# Fitting a minibinder to FimE, swap by swap

We begin with an 85-residue minibinder that has no settled place on its target, FimE, the type 1 fimbriae regulatory protein of Escherichia coli. Every structure and outcome here is a computer prediction, and none has been measured.

Here is the target: MSKRRYLTGKEVQAMMQAVCYGATGARDYCLILLAYRHGMRISELLDLHYQDLDLNEGRINIRRLKNGFSTVHPLRFDEREAVERWTQERANWKGADRTDAIFISRRGSRLSRQQAYRIIRDAGIEAGTVTQTHPHMLRHACGYELAERGADTRLIQDYLGHRNIRHTVRYTASNAARFAGLWERNNLINEKLKREEV

And here is our starting binder: MSEKDLGKKKLYVIRVTAPKKKEREKVEELIDEFGKKNPDAKFQTLQLDDTFIIFFSDKKDRNKLFRILKENGIKKVSVPQIKLK

This is the structural model for those sequences.
């Protein structure tokens, strides 16, 4: 059968670039970015509301009702910019004021699971990924990338809200500081660029 | 596995998919036993739903656990050919 592989950060970036110029590009770019950066399950992504985002303090609250524990993560500048671009466009969509869900269809209703699956699949096709892409592959790509950056897998599991029966200690959902710096690891390329600018 | 080890080295990976609860429990037991019998092996386990992703800094340790999993009847085990660069 098909040999599945996990998406790399480069492949996720290619997916985001592939969608960004489309008619729904601001939405689809933001959707893929948040799903990847925070390892969100599709249900968590589609249940994201304005009240879950604090753009001024740079925080996102990820509610996990049945399948783990809720977490609060830092939002980085590129994520805040993507959310701002999408919400500016969203305000011009017909029916957008009917819901506080961040991700809506062109009709203004909450984005469906089927629509989200299609967005992610089609982004993968357009980006030229070899394997058919699923929302869960973005969550796995998040885990792989953080591990490659040197984060401890226990911290990665907590970041992804994975409930493990063998762990008796739980993080409080309100403490985003625990995850500060996860995406800044392994910055050798950035350090070289900083030196050249001086 | 230390932050320094993961950030500086190539990672050797095992991927295990265990859809049934009993299979997941067996995989967990085999990983735990491997760690006890190989106290110098540096590895970390990331479980995402029904999938285990096991990261090693040493190829020999990865291959040892891979063999153990296969010998104990775990069917959906692979060593992904993904370059982590």
């Amino acid at each position: 059968m098909s040999k599945r592989r996990y998406l790399t950060g480069k492949e996720v970036q290619a997916m985001m670039q592939a969608v960004c110029y489309g008619a729904t590009g601001a939405r689809d770019y933001c959707l893929i970015l948040l799903a990847y950066r925070h390892g969100m399950r599709i249900s968590e992504l589609l249940d994201l509301h304005y009240q879950d985002l604090d753009l001024n303090e740079g925080r996102i609250n990820i509610r996990r009702l049945k399948n783990g524990f809720s977490t609060v993560h830092p939002l980085r500048f590129d994520e805040r910019e993507a959310v701002e671009r999408w919400t500016q466009e969203r305000a011009n969509w017909k029916g957008a004021d009917r819901t506080d869900a961040i991700f809506i269809s062109r009709r203004g209703s909450r984005l469906s699971r089927q629509q989200a699956y299609r967005i992610i699949r089609d982004a993968g096709i357009e980006a030229g990924t070899v394997t058919q892409t699923h929302p869960h592959m973005l969550r796995h790509a998040c885990g792989y990338e953080l591990a490659e950056r040197g984060a401890d897998t226990r911290l990665i599991q907590d970041y992804l809200g994975h409930r493990n029966i063998r762990h008796t200690v739980r993080y409080t959902a309100s403490n985003a500081a625990r995850f500060a710096g996860l995406w800044e690891r392994n910055n050798l390329i950035n350090e070289k660029l900083k030196r050249e600018e001086v | 596995m230390s932050e320094k080890d993961l950030g500086k080295k190539k990672l050797y990976v095992i991927r295990v998919t265990a859809p049934k609860k009993k299979e997941r429990e067996k995989v967990e037991e085999l990983i735990d036993e491997f760690g006890k019998k190989n106290p110098d092996a540096k590895f970390q386990t990331l479980q995402l739903d029904d999938t285990f992703i096991i990261f090693f800094s040493d190829k020999k340790d990865r291959n040892k656990l891979f063999r153990i999993l296969k010998e104990n009847g775990i069917k959906k085990v692979s060593v992904p050919q993904i370059k982590l660069k």

Each trial makes its swaps in the best design so far, which we call the incumbent.

## Trial 1: L46F and Q47N

These swaps change neighbours on the binder's second strand, neither with a reliable partner on FimE. Once they are made, the binder is predicted to grip as poorly as before. It still finds no definite position, so we keep the starting design.

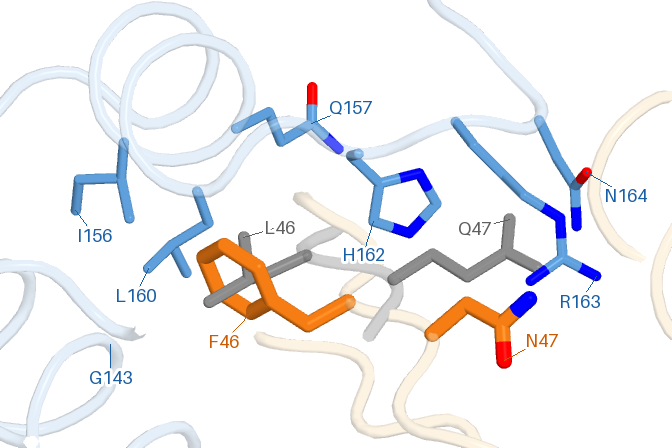
L46F and Q47N beside FimE's Ile156, Gln157 and His162, with old side chains gray, new ones orange and target residues blue. Here and below, any dashes link polar atoms that lie close in one sampled model; the discussion ignores those that don't recur across predictions.

## Trial 2: V13E, R15M, D49Y and I53Y

Here we change two first-strand residues, a loop aspartate and a third-strand isoleucine, none with contacts we can trust. The predicted effect on binding is null. Rearranging charges and adding two rings leaves the binder just as adrift.

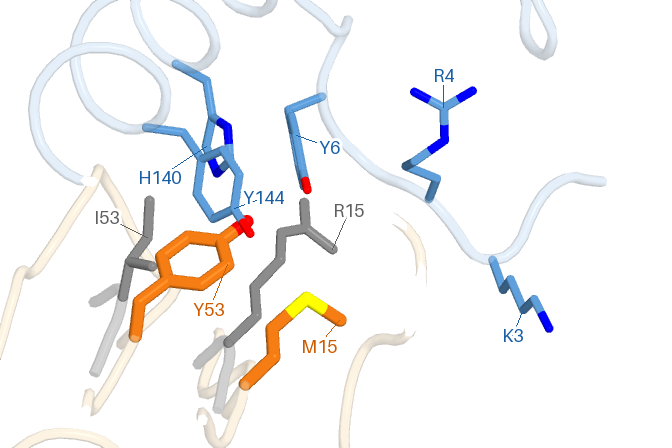
I53Y and R15M, with FimE's Tyr6, His140 and Tyr144.

## Trial 3: E3N and I82L

The binder's Glu3 lies in its opening loop and Ile82 on its fourth strand, both without assignable partners. The computed verdict is a probable wash. With no dependable placement, there is no interface to interpret, and the incumbent stays.

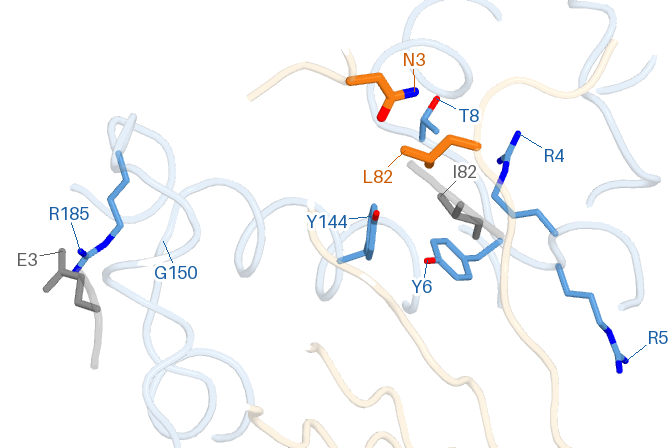
I82L and E3N, with target residues including Arg5, Tyr6 and Tyr144.

## Trial 4: R15V and I82Y

Now the first strand loses an arginine and the fourth gains a tyrosine, at positions with no established contacts. We expect this binder to hold on no better than the incumbent. Its position remains uncertain, and we keep neither swap.

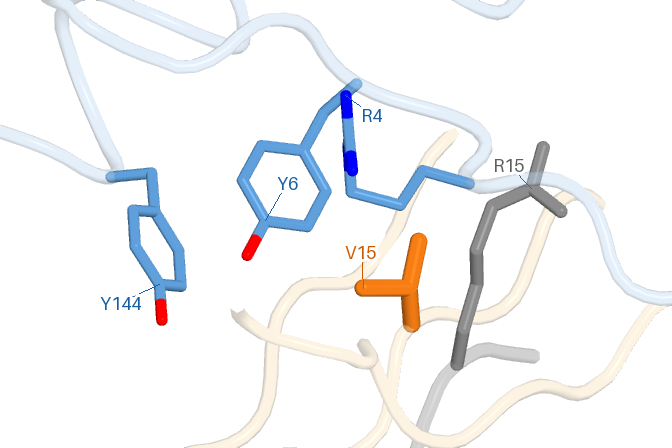
R15V, with FimE's Arg4, Tyr6 and Tyr144.

## Trial 5: L48I and S78F

Leu48, on the binder's second strand, becomes its isomer, and Ser78, on the fourth, becomes aromatic. Neither starts with a definite partner. The predicted effect is favorable, and both swaps enter a new incumbent.

We now have an interface to read. Ile48 nestles against FimE's helical residues Arg139, His140 and Leu160, while Phe78 rests on its Arg5. Isoleucine branches close to the backbone and suits strands, and an aromatic ring can lie along an arginine. Either could help, and this trial cannot separate them.

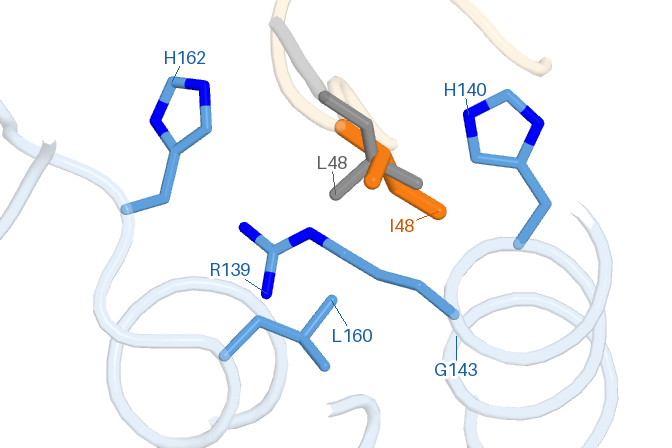
L48I among FimE's Arg139, His140 and Leu160.

## Trial 6: G7L, L11Y, V13W and V79Q

On the binder's first strand, Leu11 leans on FimE's Ile189 and Val13 grazes its Tyr144. The binder's Gly7, in a loop, and Val79, on the fourth strand, make no lasting contact. The prediction for swapping all four is a probable impairment. The binder loses its defined position, perhaps because two large rings crowd the first strand, though we cannot single out a culprit.

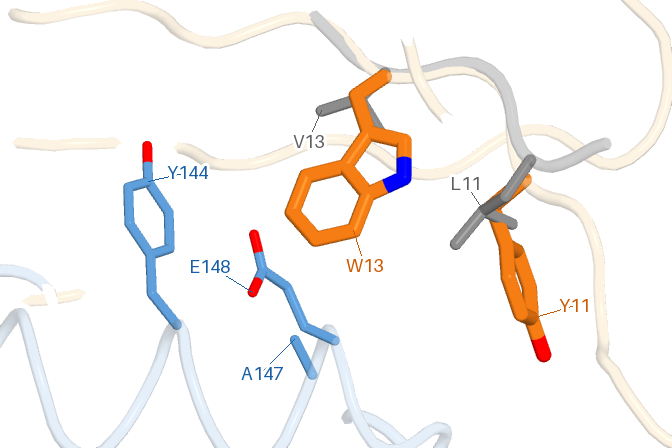
V13W and L11Y near FimE's Tyr144, Ala147 and Glu148, with the old binder overlaid on the new pose.

## Trial 7: R15Q, D40K, I48L and F78M

The binder's Arg15 lies against FimE's Arg5 and Tyr6, hydrogen bonding to the Arg5 backbone and to the target's His140. Ile48 and Phe78 hold the contacts we just met, and the binder's loop residue Asp40 has none. With these swaps, the modelled grip is about as tight as the incumbent's, so we leave them behind.

The binder shifts. Gln15 touches FimE's Arg5 and hydrogen bonds to its Tyr144, Leu48 keeps His140 and Leu160 but not Arg139, and Met78 stays on Arg5. The binder's Gly7 gains backbone hydrogen bonds to the target's Leu188 and Ile189. Gains may be cancelling losses.

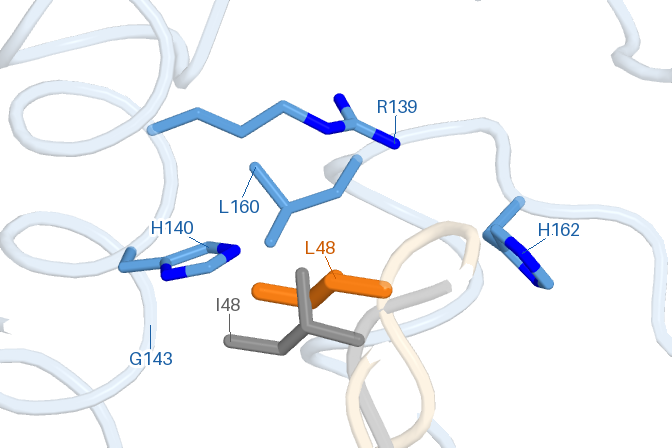
I48L, with FimE's Arg139, His140 and Leu160.

## Trial 8: Q44W

Gln44, on the binder's second strand, sits against FimE's Thr153. The predicted effect of a tryptophan here is unfavorable. No reliable placement survives, which suggests that a bulky, rigid ring fits poorly where a flexible, polar side chain was accommodated.

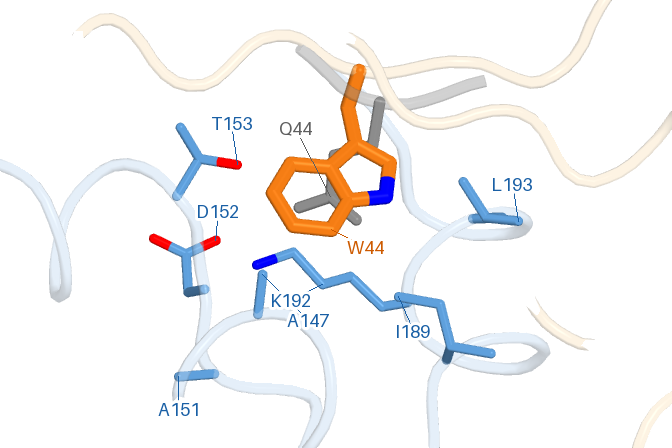
Q44W, with FimE's Asp152, Thr153 and Ile189.

## Trial 9: I48L

This time we change only the binder's Ile48, which meets FimE's Arg139, His140 and Leu160. The computed result is a probable impairment, and the binder comes unseated.

This isolates half of trial 5: Phe78 without Ile48 is not enough. Leucine and isoleucine are the same size and similarly hydrophobic, so branching probably matters. Leucine was tolerated in trial 7, where the accompanying swaps and shifted position may have compensated.

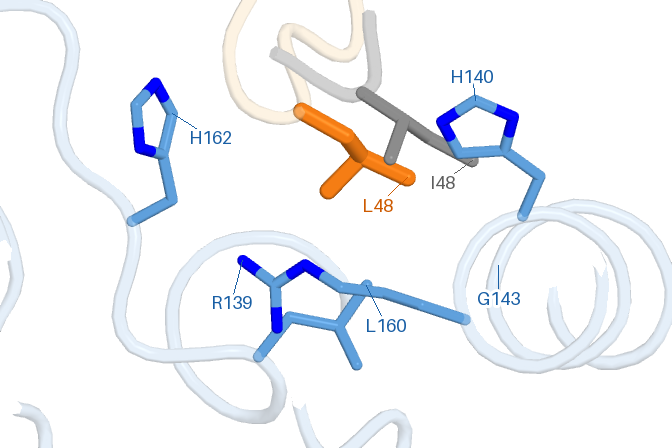
I48L beside FimE's Arg139, His140, Gly143 and Leu160.

## Trial 10: Q47H and D49L

The binder's Gln47 makes a backbone hydrogen bond to FimE's Gln157 and rests on its His162. In the following loop, Asp49 forms salt bridges with the target's Arg41 and Arg139, a hydrogen bond to His136 and a backbone hydrogen bond to His162. Once both are swapped, the binder is predicted to grip far more loosely.

It no longer has a clear position. Leucine cannot pair with two positive arginines, so losing the aspartate is a plausible cause, although Q47H may share the blame.

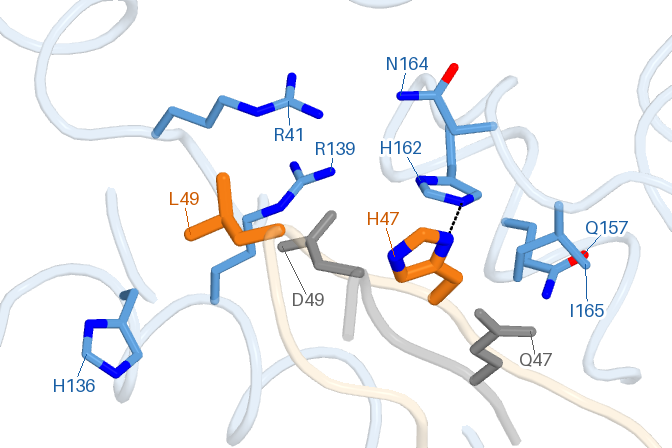
Q47H and D49L, with FimE's Arg41, Arg139, Gln157 and His162.

## Trial 11: L6F, D40K, Q81S and I82L

In the binder's loops, Leu6 brushes FimE's Leu188 and Asp40 has no partner. On the fourth strand, Gln81 skims the target's Arg4 and Tyr6, and Ile82 presses on that tyrosine. The predicted effect is null, and the incumbent stands.

The binder moves, leaving Phe6, Ser81 and Leu82 with only glancing contacts. Its Glu3 gains a salt bridge to FimE's Lys192, but its Lys8 nears the like-charged Lys194 and its Arg15 loses the bond to Arg5. It looks like an even trade.

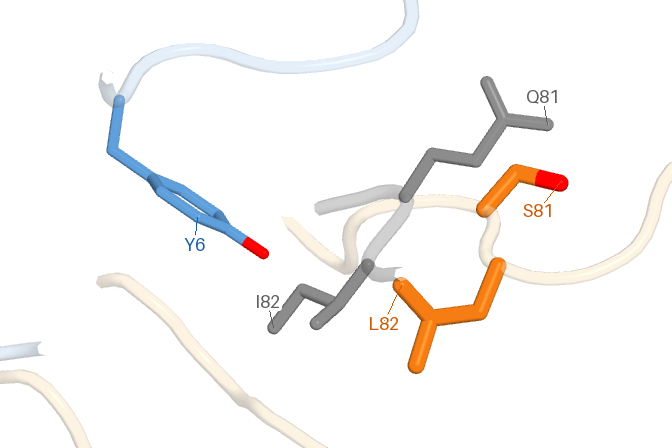
Q81S and I82L beside FimE's Tyr6, with the old binder overlaid on the new pose.

## Trial 12: R15N and I82L

Recall that the binder's Arg15 reaches FimE's Arg5, Tyr6 and His140, and that Ile82 also touches Tyr6. For this pair, the prediction is a probable improvement, and we carry both forward.

Asn15 only grazes Tyr6, while Leu82 lies against both the target's Tyr6 and Tyr144. The binder's Ser57 also gains a hydrogen bond to the backbone of FimE's Leu193. Removing a positive charge near Arg5 may help, as may covering both tyrosines. I82L brought no gain in its earlier combinations, but neither swap has been tested alone.

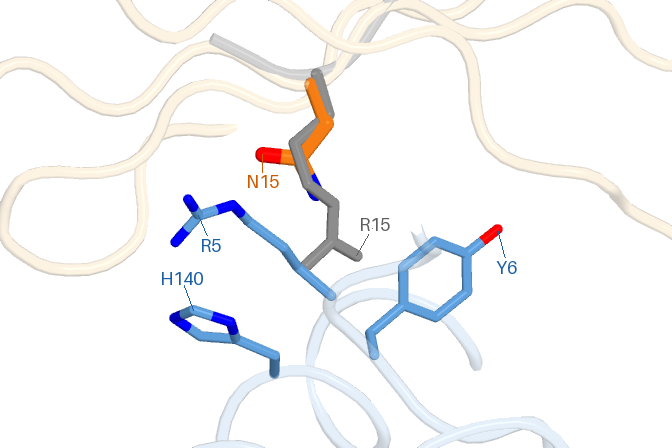
R15N, with FimE's Arg5, Tyr6 and His140.

## Trial 13: E3N

Glu3, in the binder's opening loop, has no regular contact in this incumbent. With asparagine there, the expected grip is about the same, and the swap is not kept. Asn3 finds no partner either, which may be why it matters little, although a few contacts come and go elsewhere.

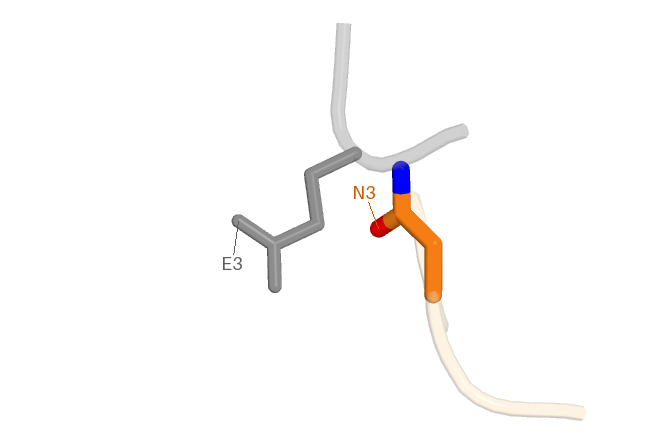
E3N, with the old binder overlaid on the new pose and no target residue near enough to draw.

## Trial 14: K10S, I48W and F78L

The binder's Lys10, on the first strand, lightly touches FimE's Asn190, and Phe78 now only brushes Arg5. Ile48 remains against the target's Arg139, His140 and Leu160. The computed effect is unfavorable, and the placement becomes uncertain. Tryptophan may be too large for a position already sensitive to shape, but the other swaps could contribute.

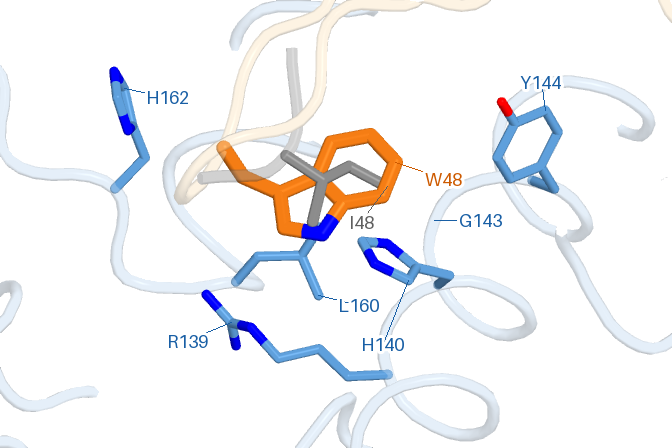
I48W among FimE's Arg139, His140, Tyr144 and Leu160.

## Trial 15: P80F

Pro80, on the binder's fourth strand, rests on FimE's Tyr6. Phenylalanine here is modelled as a probable improvement, giving us a new incumbent.

Phe80 contacts both Tyr6 and Tyr144 of the target. As the binder shifts, its Asn15 hydrogen bonds to Tyr144, its Phe55 meets Thr153, and its Leu11 leaves Ile189 and Asn190 for Ala147. The credit belongs to one swap, though the reason is an inference: the ring covers more aromatic surface, and replacing proline restores a backbone NH that may suit the strand.

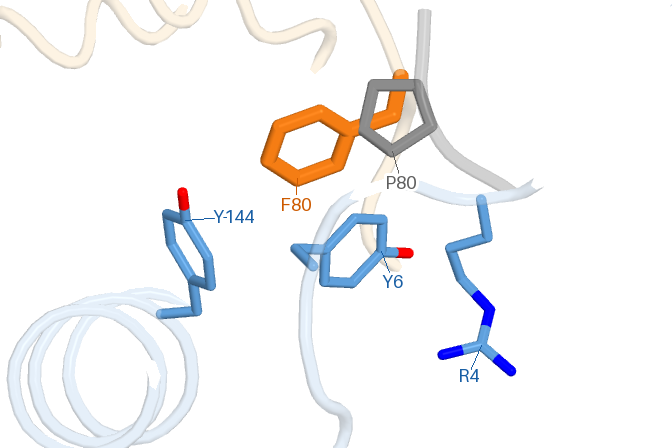
P80F, with FimE's Arg4, Tyr6 and Tyr144.

## Trial 16: E3N, I14T and D58K

The binder's Glu3 and Asp58 are in loops and Ile14 is on the first strand, all without persistent target contacts. The predicted effect is favorable, and all three swaps go forward. The new residues make no lasting contacts either, so the interface does not explain the gain. E3N alone was neutral in an earlier incumbent, which hints at the other two or at the combination.

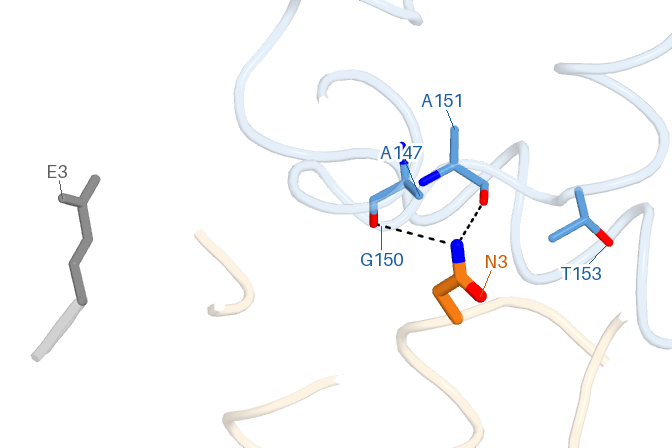
E3N with FimE's Ala147, Gly150, Ala151 and Thr153, the old binder overlaid on the new pose.

## Trial 17: E29K, T45V, K76D and L84K

The binder's Glu29, in its first helix, and Lys76, in a loop, have no steady partners. Its second-strand Thr45 grazes FimE's Thr153, and its loop residue Leu84 lies on the target's Glu148. The prediction is a probable improvement, though a slight one, and we keep all four.

Asp76 forms a salt bridge with FimE's Arg5. Val45 skims the target's Thr153 and Gln157, Lys84 only just reaches Glu148, and Lys29 stays clear. The new charge pair is an appealing explanation, but no variant isolates it.

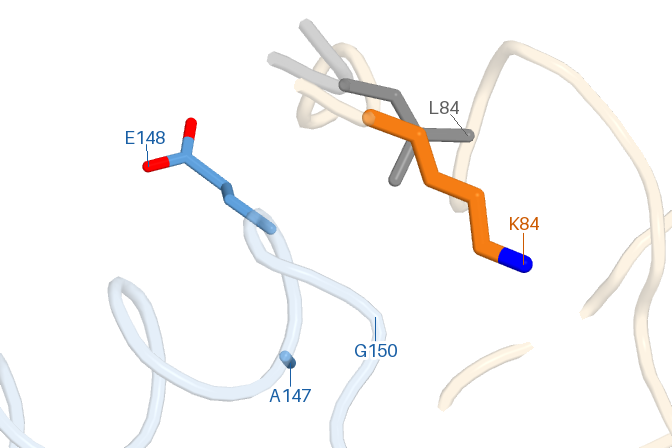
L84K, with FimE's Ala147, Glu148 and Gly150.

## What FimE wants from a binder

The best design carries E3N, I14T, R15N, E29K, T45V, L48I, D58K, K76D, S78F, P80F, I82L and L84K. Its predicted binding is far better than the start's, though confidence in the interface is only moderate.

Here is its sequence: MSNKDLGKKKLYVTNVTAPKKKEREKVEKLIDEFGKKNPDAKFQVLQIDDTFIIFFSKKKDRNKLFRILKENGIKDVFVFQLKKK

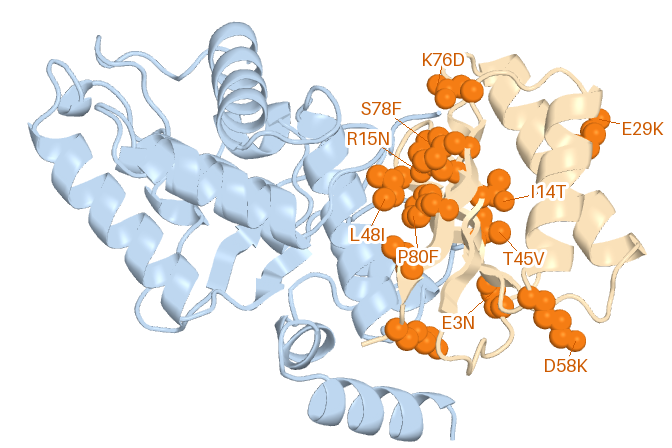
The final complex, with FimE pale blue, the binder pale orange and side chains that differ from the start as orange spheres.

The predictions favor an interface built around the binder's second strand and the loop after it. Position 48 prefers isoleucine against FimE's Arg139, His140 and Leu160, and an aspartate at 49 complements its Arg41 and Arg139. Alongside, the binder's Gln44 hydrogen bonds to Thr153, its Leu46 covers Gly143, Ile156 and Gln157, and its Gln47 makes a backbone hydrogen bond to Gln157.

They also favor hydrophobic cover for FimE's Tyr6 and Tyr144. The binder's Phe80 spans both and has the clearest support, while its Ile53 and Leu82 flank Tyr144 and the small, neutral Asn15 hydrogen bonds to it. At the edges, the binder's Phe78 and Asp76 meet the target's Arg5, and its Lys85 pairs with the target's Glu145 and Glu148.

In the binder, the predictions argue against tryptophan at 44 and a lone return to leucine at 48. Less certainly, since those swaps came in groups, they discourage large rings at 11, 13 and 48, and giving up Gln47 and Asp49.